The binder covers a surface made mostly of loops, edged by helices and strands, on an SCP domain-containing protein from the Terrabacteria group. Aromatic rings and histidines lie there among charged and polar side chains. The binder is a nanobody (VHH) of 118 residues. Every structure and outcome described here is a computed prediction, untested by experiment.

Target sequence: MLAQVVVLTNREREKAGLAPLGVDPMLCAAADAHSRDMAARDFFAHTSPDGRTVSDRVTALGYRYSRVAENIAAGQTTAEEVVTGWMNSPGHRANILIPQLRQIGVGHATGGEYGTYWTQVFGTQL

Starting nanobody: QVQLVESGGGLVQPGGSLRLSCAASGFTISNYSFNWYRQVPGQGLEWVTSITTRFRAFYADSVKGRFTVSRDNPKSTVSLQMNSLKPEDTGVYYCMAEDAYEVNNKHWGQGTQVTVSS

Folding the sequences together gives this model.
Amino acid sequence: MLAQVVVLTNREREKAGLAPLGVDPMLCAAADAHSRDMAARDFFAHTSPDGRTVSDRVTALGYRYSRVAENIAAGQTTAEEVVTGWMNSPGHRANILIPQLRQIGVGHATGGEYGTYWTQVFGTQL
Amino acid sequence: QVQLVESGGGLVQPGGSLRLSCAASGFTISNYSFNWYRQVPGQGLEWVTSITTRFRAFYADSVKGRFTVSRDNPKSTVSLQMNSLKPEDTGVYYCMAEDAYEVNNKHWGQGTQVTVSS
Repeated sequence: MLAQVVVLTNREREKAGLAPLGVDPMLCAAADAHSRDMAARDFFAHTSPDGRTVSDRVTALGYRYSRVAENIAAGQTTAEEVVTGWMNSPGHRANILIPQLRQIGVGHATGGEYGTYWTQVFGTQL
Repeated sequence: QVQLVESGGGLVQPGGSLRLSCAASGFTISNYSFNWYRQVPGQGLEWVTSITTRFRAFYADSVKGRFTVSRDNPKSTVSLQMNSLKPEDTGVYYCMAEDAYEVNNKHWGQGTQVTVSS
């Protein structure tokens, strides 16, 4: 499921003439933790209910970067649904298509009011 | 046009209370999480509190038990009740609205000054 999110994301980047992203374990850990946190604390936002941003979350894991971005989704049950949903949203699509990106991490959790939470973290390492 | 306007700041003695308001216009707030931050001069922004689209509230340890955040979606307002104020609560308080469904869609207010001094 998570590997399929990466594959589908990279297909959209290829269609746009962009380089594929490599999976980064620190970005995956950040994405997984955020997805689990959204499910456990029942919130749906990029900013955690302790004030932490995606930048804070990846930095805490040792990821040093020139660029970071994040997409989230809730309620989708397949990789195809979530990537299609992101590509149909101008802000989410813009993040996927940032030319300077080099790495991706993905996370997924079940629970909370929406039943599922998905996180996609992008980065360009220093 | 989307706008957030904070109000209710002022000068208060230690132990006093203030109620801040964040009034939203140009959008329906039901899909937005709200956050209060404060800026102490010479320092970065400090997260103070959050309230989710489902009315769950979260607080920084430094304000737990003294501050209460609430939202009134029909009136497009978010409020911050600040009790037992301390000099270290002094700063410019900003509200920030974040869209639950669209990434990178954040709206900030202009800030309201809170000064706690005897």

Residues are numbered sequentially along each chain, without an antibody numbering scheme. At the start, the nanobody's framework residue W47 rests on target P49, D50 and G51. Its CDR2 loop meets target R41, D42, P49, E113 and Y114, while its CDR3 loop reaches from target F44, H46 and T47 across to S89, G91, H92 and N95. Each variant is made from the working design, meaning the best so far, and replacements always refer to the nanobody.

Problem: S33 in CDR1 grazes target F44 and A45, while R54 in CDR2 forms a salt bridge with target D42 and lies against E113 and Y114. What do S33→V and R54→M do together?

Solution: The variant scores far below the starting design, which stays in place. No reliable bound arrangement emerges. Losing arginine's charge may be responsible, but the two replacements cannot be separated.

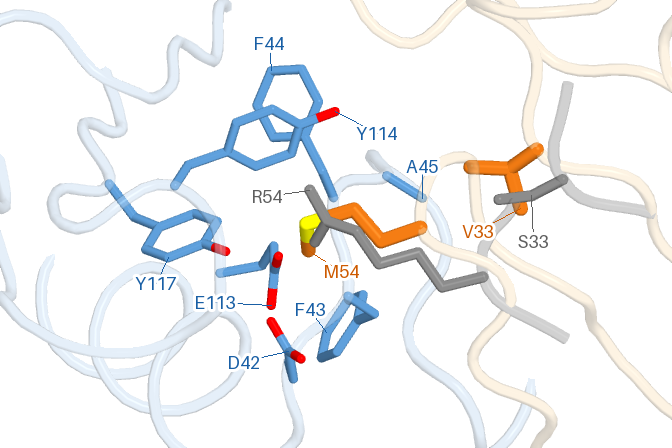
R54→M and S33→V near target D42, F44, A45, E113 and Y114, with old side chains gray, new ones orange and target residues blue. Each close-up shows one of several predicted models, with close polar atoms joined by dashes; only those that persist from model to model count as bonds in the text.

Problem: T52 in CDR2 only brushes target F43. How does T52→M fare?

Solution: It is predicted to boost binding greatly, and M52 enters the working design. Methionine packs against F43, probably because its longer, flexible, nonpolar side chain reaches a ring that threonine can hardly touch. The gain comes even though binder E98 loses its hydrogen bond to the backbone of target H46.

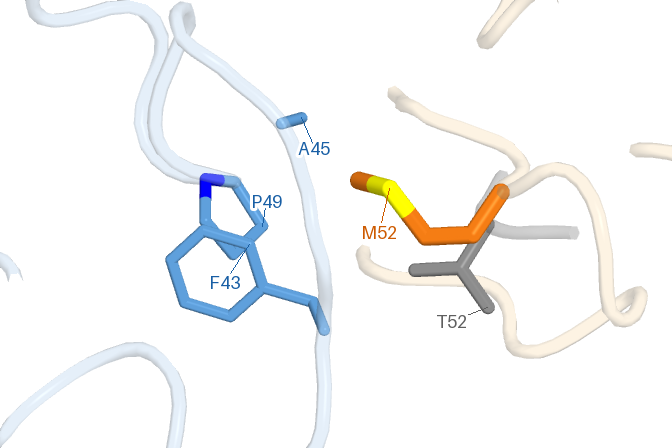
T52→M beside target F43, A45 and P49.

Problem: R54 now forms its salt bridge with target E113 and still lies against Y114. Y101 in CDR3 rests on target F44 and hydrogen-bonds to Y114 and, through its own backbone, to H92. What follows from R54→L with Y101→G?

Solution: The pair is predicted to diminish binding sharply and is dropped. The modelled complex is too uncertain to read contacts from. Removing a charge and a ring, while loosening the loop with glycine, could all contribute.

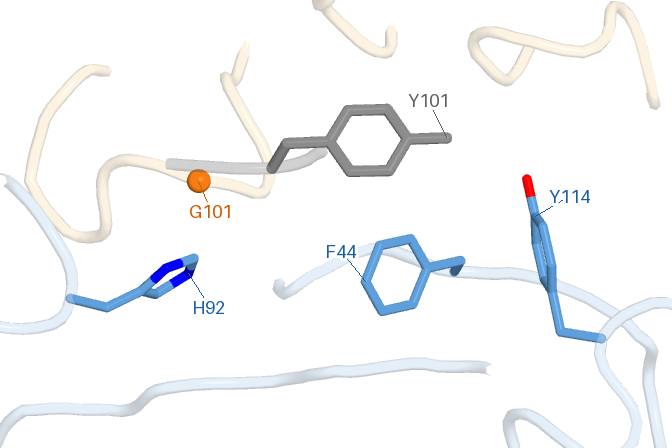
Y101→G with target F44, H92 and Y114.

Problem: F58 in CDR2 sits against target R41, F43 and P49. What happens when F58→Y joins R54→G, at the E113 salt bridge, and Y101→F, beside target F44 and Y114?

Solution: This variant falls far below the working design, with no dependable placement on the target. The aromatic replacements each add or remove only a hydroxyl, so loss of the whole arginine side chain is a reasonable but unproven suspect.

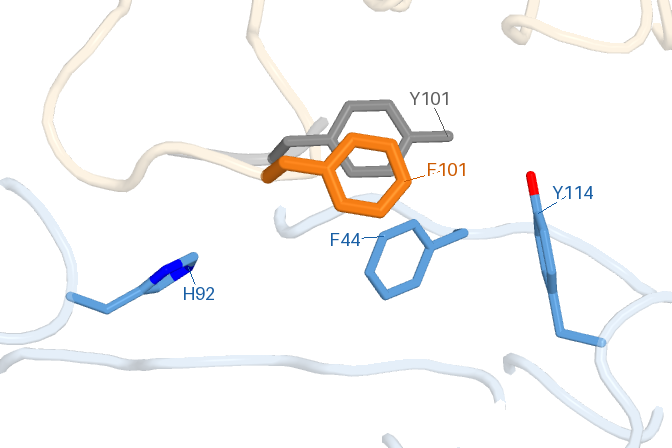
Y101→F among target F44, H92 and Y114.

Problem: R56 in CDR2 lies against target D42 and forms a salt bridge with it, and V103 in CDR3 touches target H46 and G91. What is the effect of R56→K and V103→M?

Solution: The variant scores about level with the working design and is not kept. K56 hydrogen-bonds to the backbone of target R41. M103 contacts target H46, A69 and E70 and bonds to H46 through its own backbone, while binder E98 gains packing against target T47. These gains may simply offset the contacts given up.

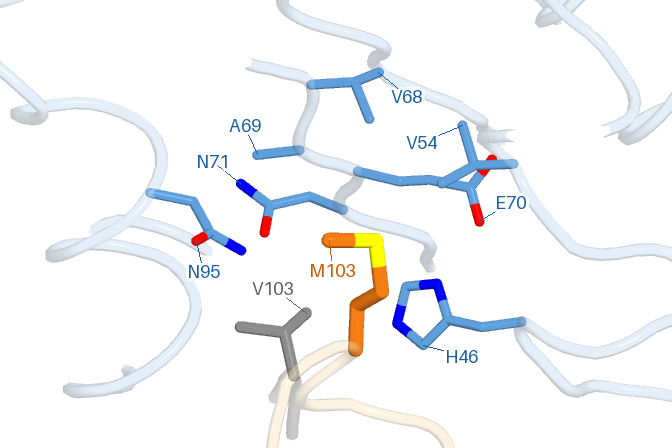
V103→M near target H46, V54, A69 and E70.

Problem: R54 pairs with target E113, and in CDR3, A100 rests on target F44 while N104 skims N95. How do R54→F, A100→V and N104→Y perform?

Solution: They are predicted to diminish binding severely, leaving no trustworthy complex. Every variant lacking R54 has now fared badly, which suggests that its charge and reach matter, although it has never been replaced alone.

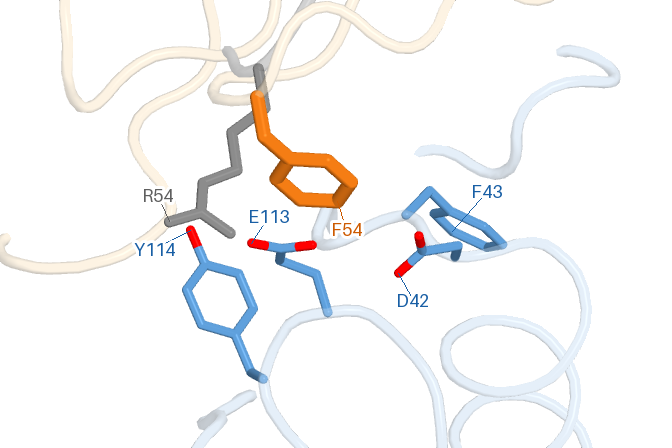
R54→F with target D42, F43, E113 and Y114.

Problem: A100 contacts target F44, and K106 in CDR3 lightly touches target T47 and T53. What comes of A100→N with K106→L?

Solution: The variant scores below the working design and is set aside. N100 keeps the F44 contact and adds a hydrogen bond from its backbone to target H46. However, L106 makes no lasting contact, and binder R56 stops packing against target D42. Either a polar amide beside a phenyl ring or the missing lysine could be the cost.

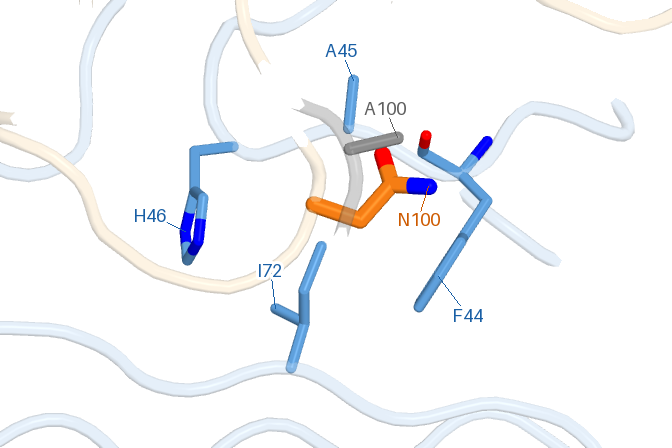
A100→N beside target F44, A45, H46 and I72.

Problem: Y101 lies on target F44 and makes hydrogen bonds to Y114 and H92. What does Y101→N do alone?

Solution: Predicted binding is essentially unchanged, and the working design keeps tyrosine. N101 settles against target H92, and binder A100 gains contact with target I72. The ring thus appears dispensable, perhaps because the new packing compensates for it.

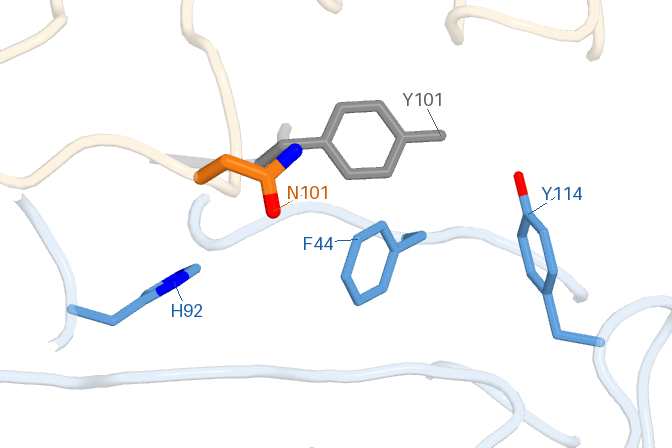
Y101→N near target F44, H92 and Y114.

Problem: A100 meets target F44 with only a methyl group for a side chain. How does A100→Y compare?

Solution: This replacement is predicted to diminish binding, so alanine stays. Y100 touches target F44 and I72 and bonds to H46 through its backbone, but binder Y101 loses its own contact with F44. The neighbouring tyrosines probably compete for the same space.

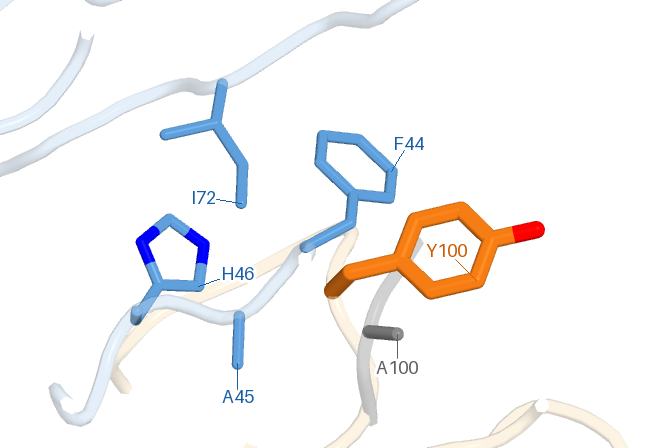
A100→Y with target F44, A45, H46 and I72.

Problem: R56 pairs with target D42, and Y101 contacts target F44, H92 and Y114. What results from R56→D and Y101→F?

Solution: The variant scores far below the working design, and its position on the target is unresolved. An aspartate would plausibly repel D42, which fits the earlier tolerance of positively charged lysine. The missing tyrosine hydroxyl may also play a part.

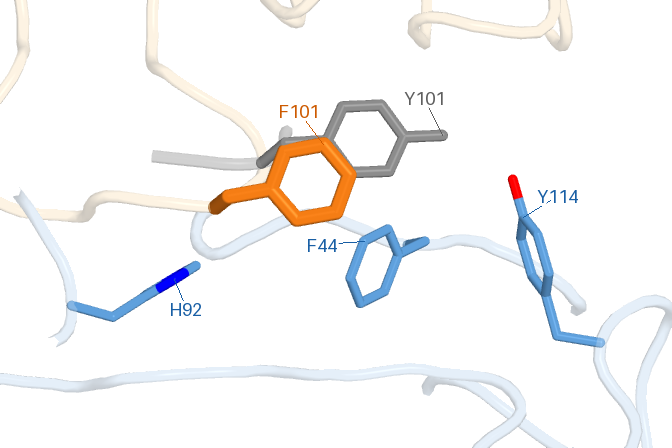
Y101→F beside target F44, H92 and Y114.

Problem: With A100 resting against target F44, what does A100→P change?

Solution: The variant scores about the same as the working design, which is retained. Proline preserves the F44 contact. Its compact ring restricts the backbone, so the loop probably already has a shape that can accommodate it.

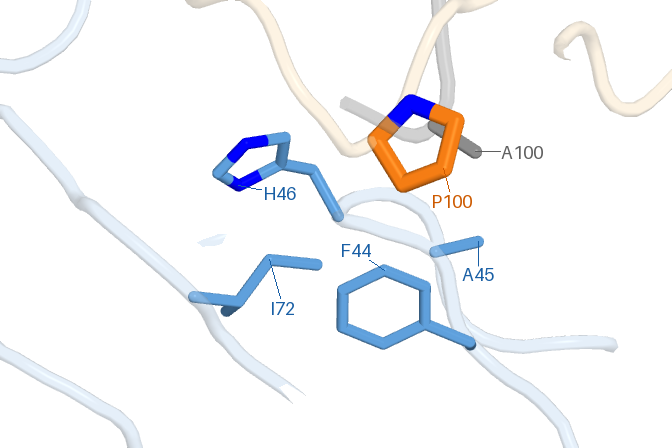
A100→P near target F44, A45, H46 and I72.

Problem: M52 touches target F43, and F58 touches target R41, F43 and P49. E102 in CDR3 hydrogen-bonds to target S89 and the backbone of G91. How do M52→V, F58→T and E102→S fare?

Solution: Together they are predicted to diminish binding greatly, and no convincing complex forms. All three side chains become shorter, which likely withdraws contacts from both loops at once. Their individual shares are unknown.

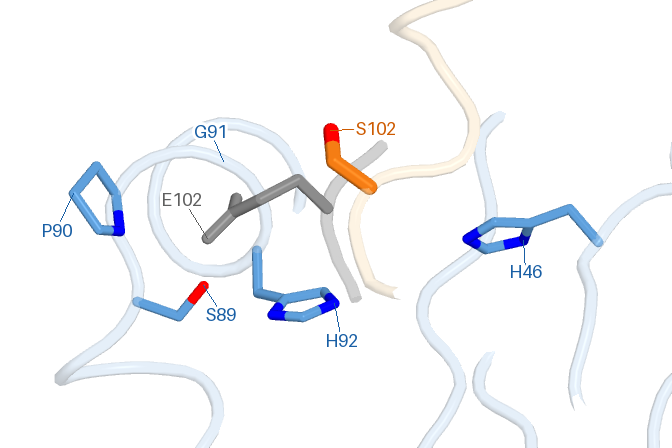
E102→S, overlaid on the working design's pose, with target S89, G91 and H92.

Problem: V103 lies against target H46 and G91. What does V103→F bring?

Solution: Predicted binding holds steady, and valine remains. F103 keeps H46 and trades G91 for target V54, A69 and E70, while binder S50 gains packing against target P49. There seems to be room for a large side chain here, though filling it is not sufficient for a gain.

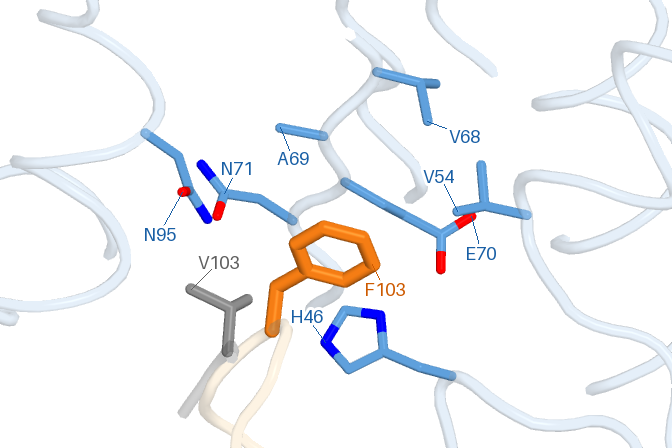
V103→F among target H46, V54, A69 and E70.

Problem: A100 touches target F44, E102 bonds to target S89 and G91, and V103 touches target H46 and G91. What happens with A100→P, E102→D and V103→M combined?

Solution: The variant scores far above the working design, and all three replacements are carried forward. P100 rests on F44 and bonds through its backbone to H46, D102 packs against G91, and M103 spans target H46, A69 and E70. Binder E98 regains its hydrogen bond to the H46 backbone and adds packing against target T47.

Proline alone makes little difference, as does M103 alongside K56, and D102 has no separate test. The shorter acid may be decisive, or the three may jointly seat CDR3 more closely.

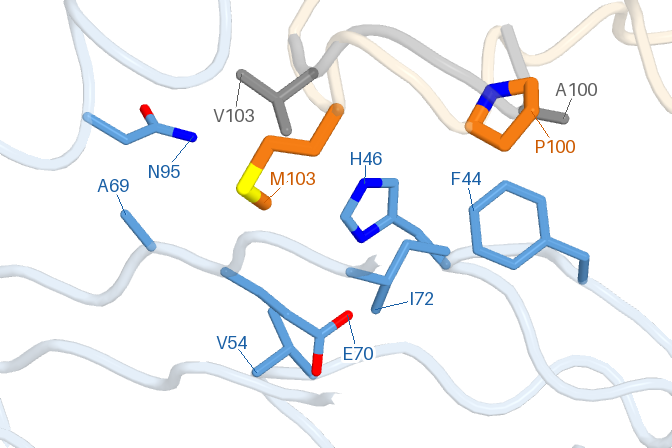
V103→M and A100→P with target F44, H46, A69, E70 and I72.

Problem: S50 in CDR2 makes only glancing contact with target P49. What is the effect of S50→F?

Solution: It is predicted to diminish binding markedly, so serine stays. F50 does pack against target A45 and P49, and the contacts alone do not explain the loss. One possibility is that the ring crowds a region already covered by binder W47, M52 and F58.

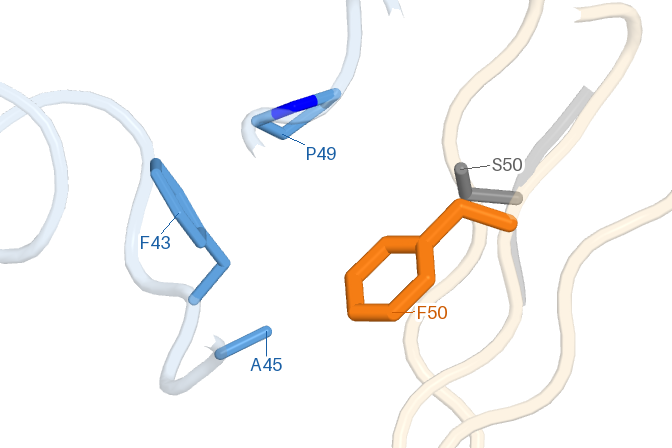
S50→F beside target F43, A45 and P49.

Problem: S50 grazes target P49, F58 covers target R41, F43 and P49, and D102 lies against target G91. How do S50→K, F58→Y and D102→W perform?

Solution: The variant scores far below the working design, with no credible bound arrangement. Bulk at position 50 may again be unwelcome, this time with a charge near nonpolar groups, but either of the other replacements could also interfere.

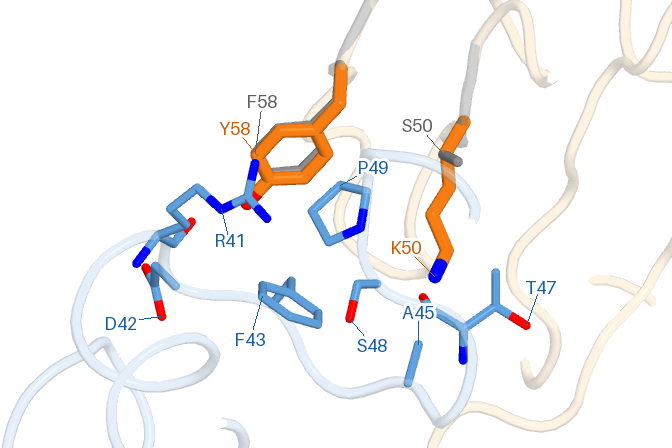
F58→Y and S50→K, overlaid on the working design's pose, with target R41, F43, A45 and P49.

Problem: M52 packs against target F43, while N104 scarcely reaches target N95. What follows from M52→L and N104→S?

Solution: The pair is predicted to diminish binding steeply and is discarded. Its contacts cannot be assigned with confidence. Since N104 contributes little contact, branched leucine may be failing to match methionine's reach, although a role for asparagine in shaping CDR3 remains possible.

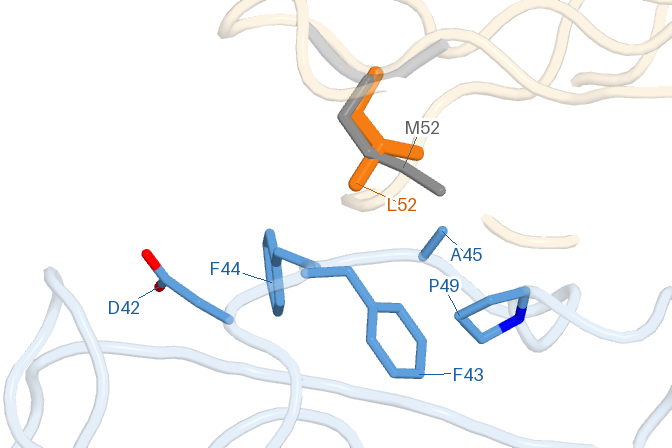
M52→L near target F43, A45 and P49.

Problem: Y101 now rests on target F44 and H92, with a hydrogen bond from its backbone to H92. N105 in CDR3 has no persistent target contact. What do Y101→N and N105→D do?

Solution: This variant scores above the working design and takes its place. N101 gives up F44 but retains both the packing and the backbone bond with H92, and D105 still has no stable partner on the target. These contacts do not account for the gain. Y101→N is neutral in the earlier loop, so the altered neighbours, the new charge or both may matter.

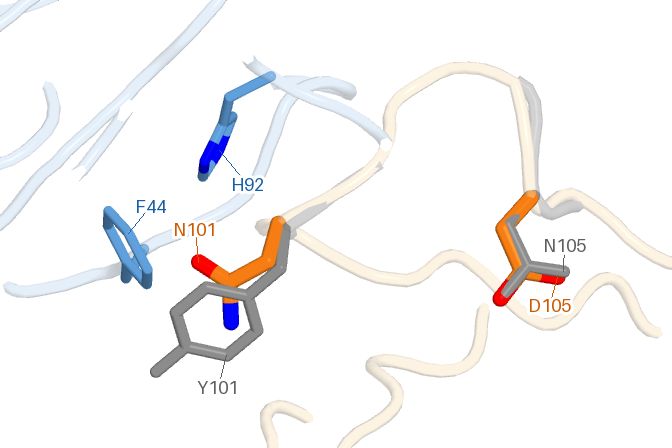
Y101→N and N105→D with target F44 and H92.

That variant is the best overall. It carries T52→M, A100→P, Y101→N, E102→D, V103→M and N105→D, scores far above the start, and has a confidently predicted interface.

Final nanobody: QVQLVESGGGLVQPGGSLRLSCAASGFTISNYSFNWYRQVPGQGLEWVTSIMTRFRAFYADSVKGRFTVSRDNPKSTVSLQMNSLKPEDTGVYYCMAEDPNDMNDKHWGQGTQVTVSS

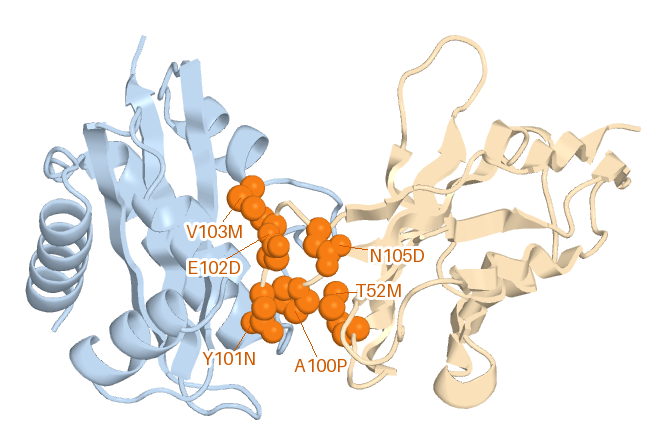
The whole final complex, with the target pale blue, the binder pale orange and side chains that differ from the start as orange spheres.

On this target, the predictions favor nonpolar cover for the loop around F43 and P49. Binder W47 lies over target P49, D50 and G51, F58 over R41, F43 and P49, and M52 against F43 and A45. Long, unbranched methionine at 52 has the clearest support, as the only replacement to give a large gain alone. Alongside this patch, the predictions favor positive side chains, with binder R54 at target E113 and R56 at D42, though that evidence comes from combined replacements.

In CDR3, they favor E98 hydrogen-bonding to target H46 and T47, compact proline at 100 against F44, a short acid at 102 against G91, and methionine at 103 reaching H46, A69 and E70. The last three are best treated as a set. Position 101 can hold target H92 without a ring, and asparagine there does best alongside D105.

The predictions disfavor bulk at binder positions 50 and 100, and combinations that remove R54, put an acid at 56 or swap M52 for a branched side chain. Extra contacts alone are a poor guide, since a larger residue can touch more of this surface while leaving predicted binding unchanged or weaker.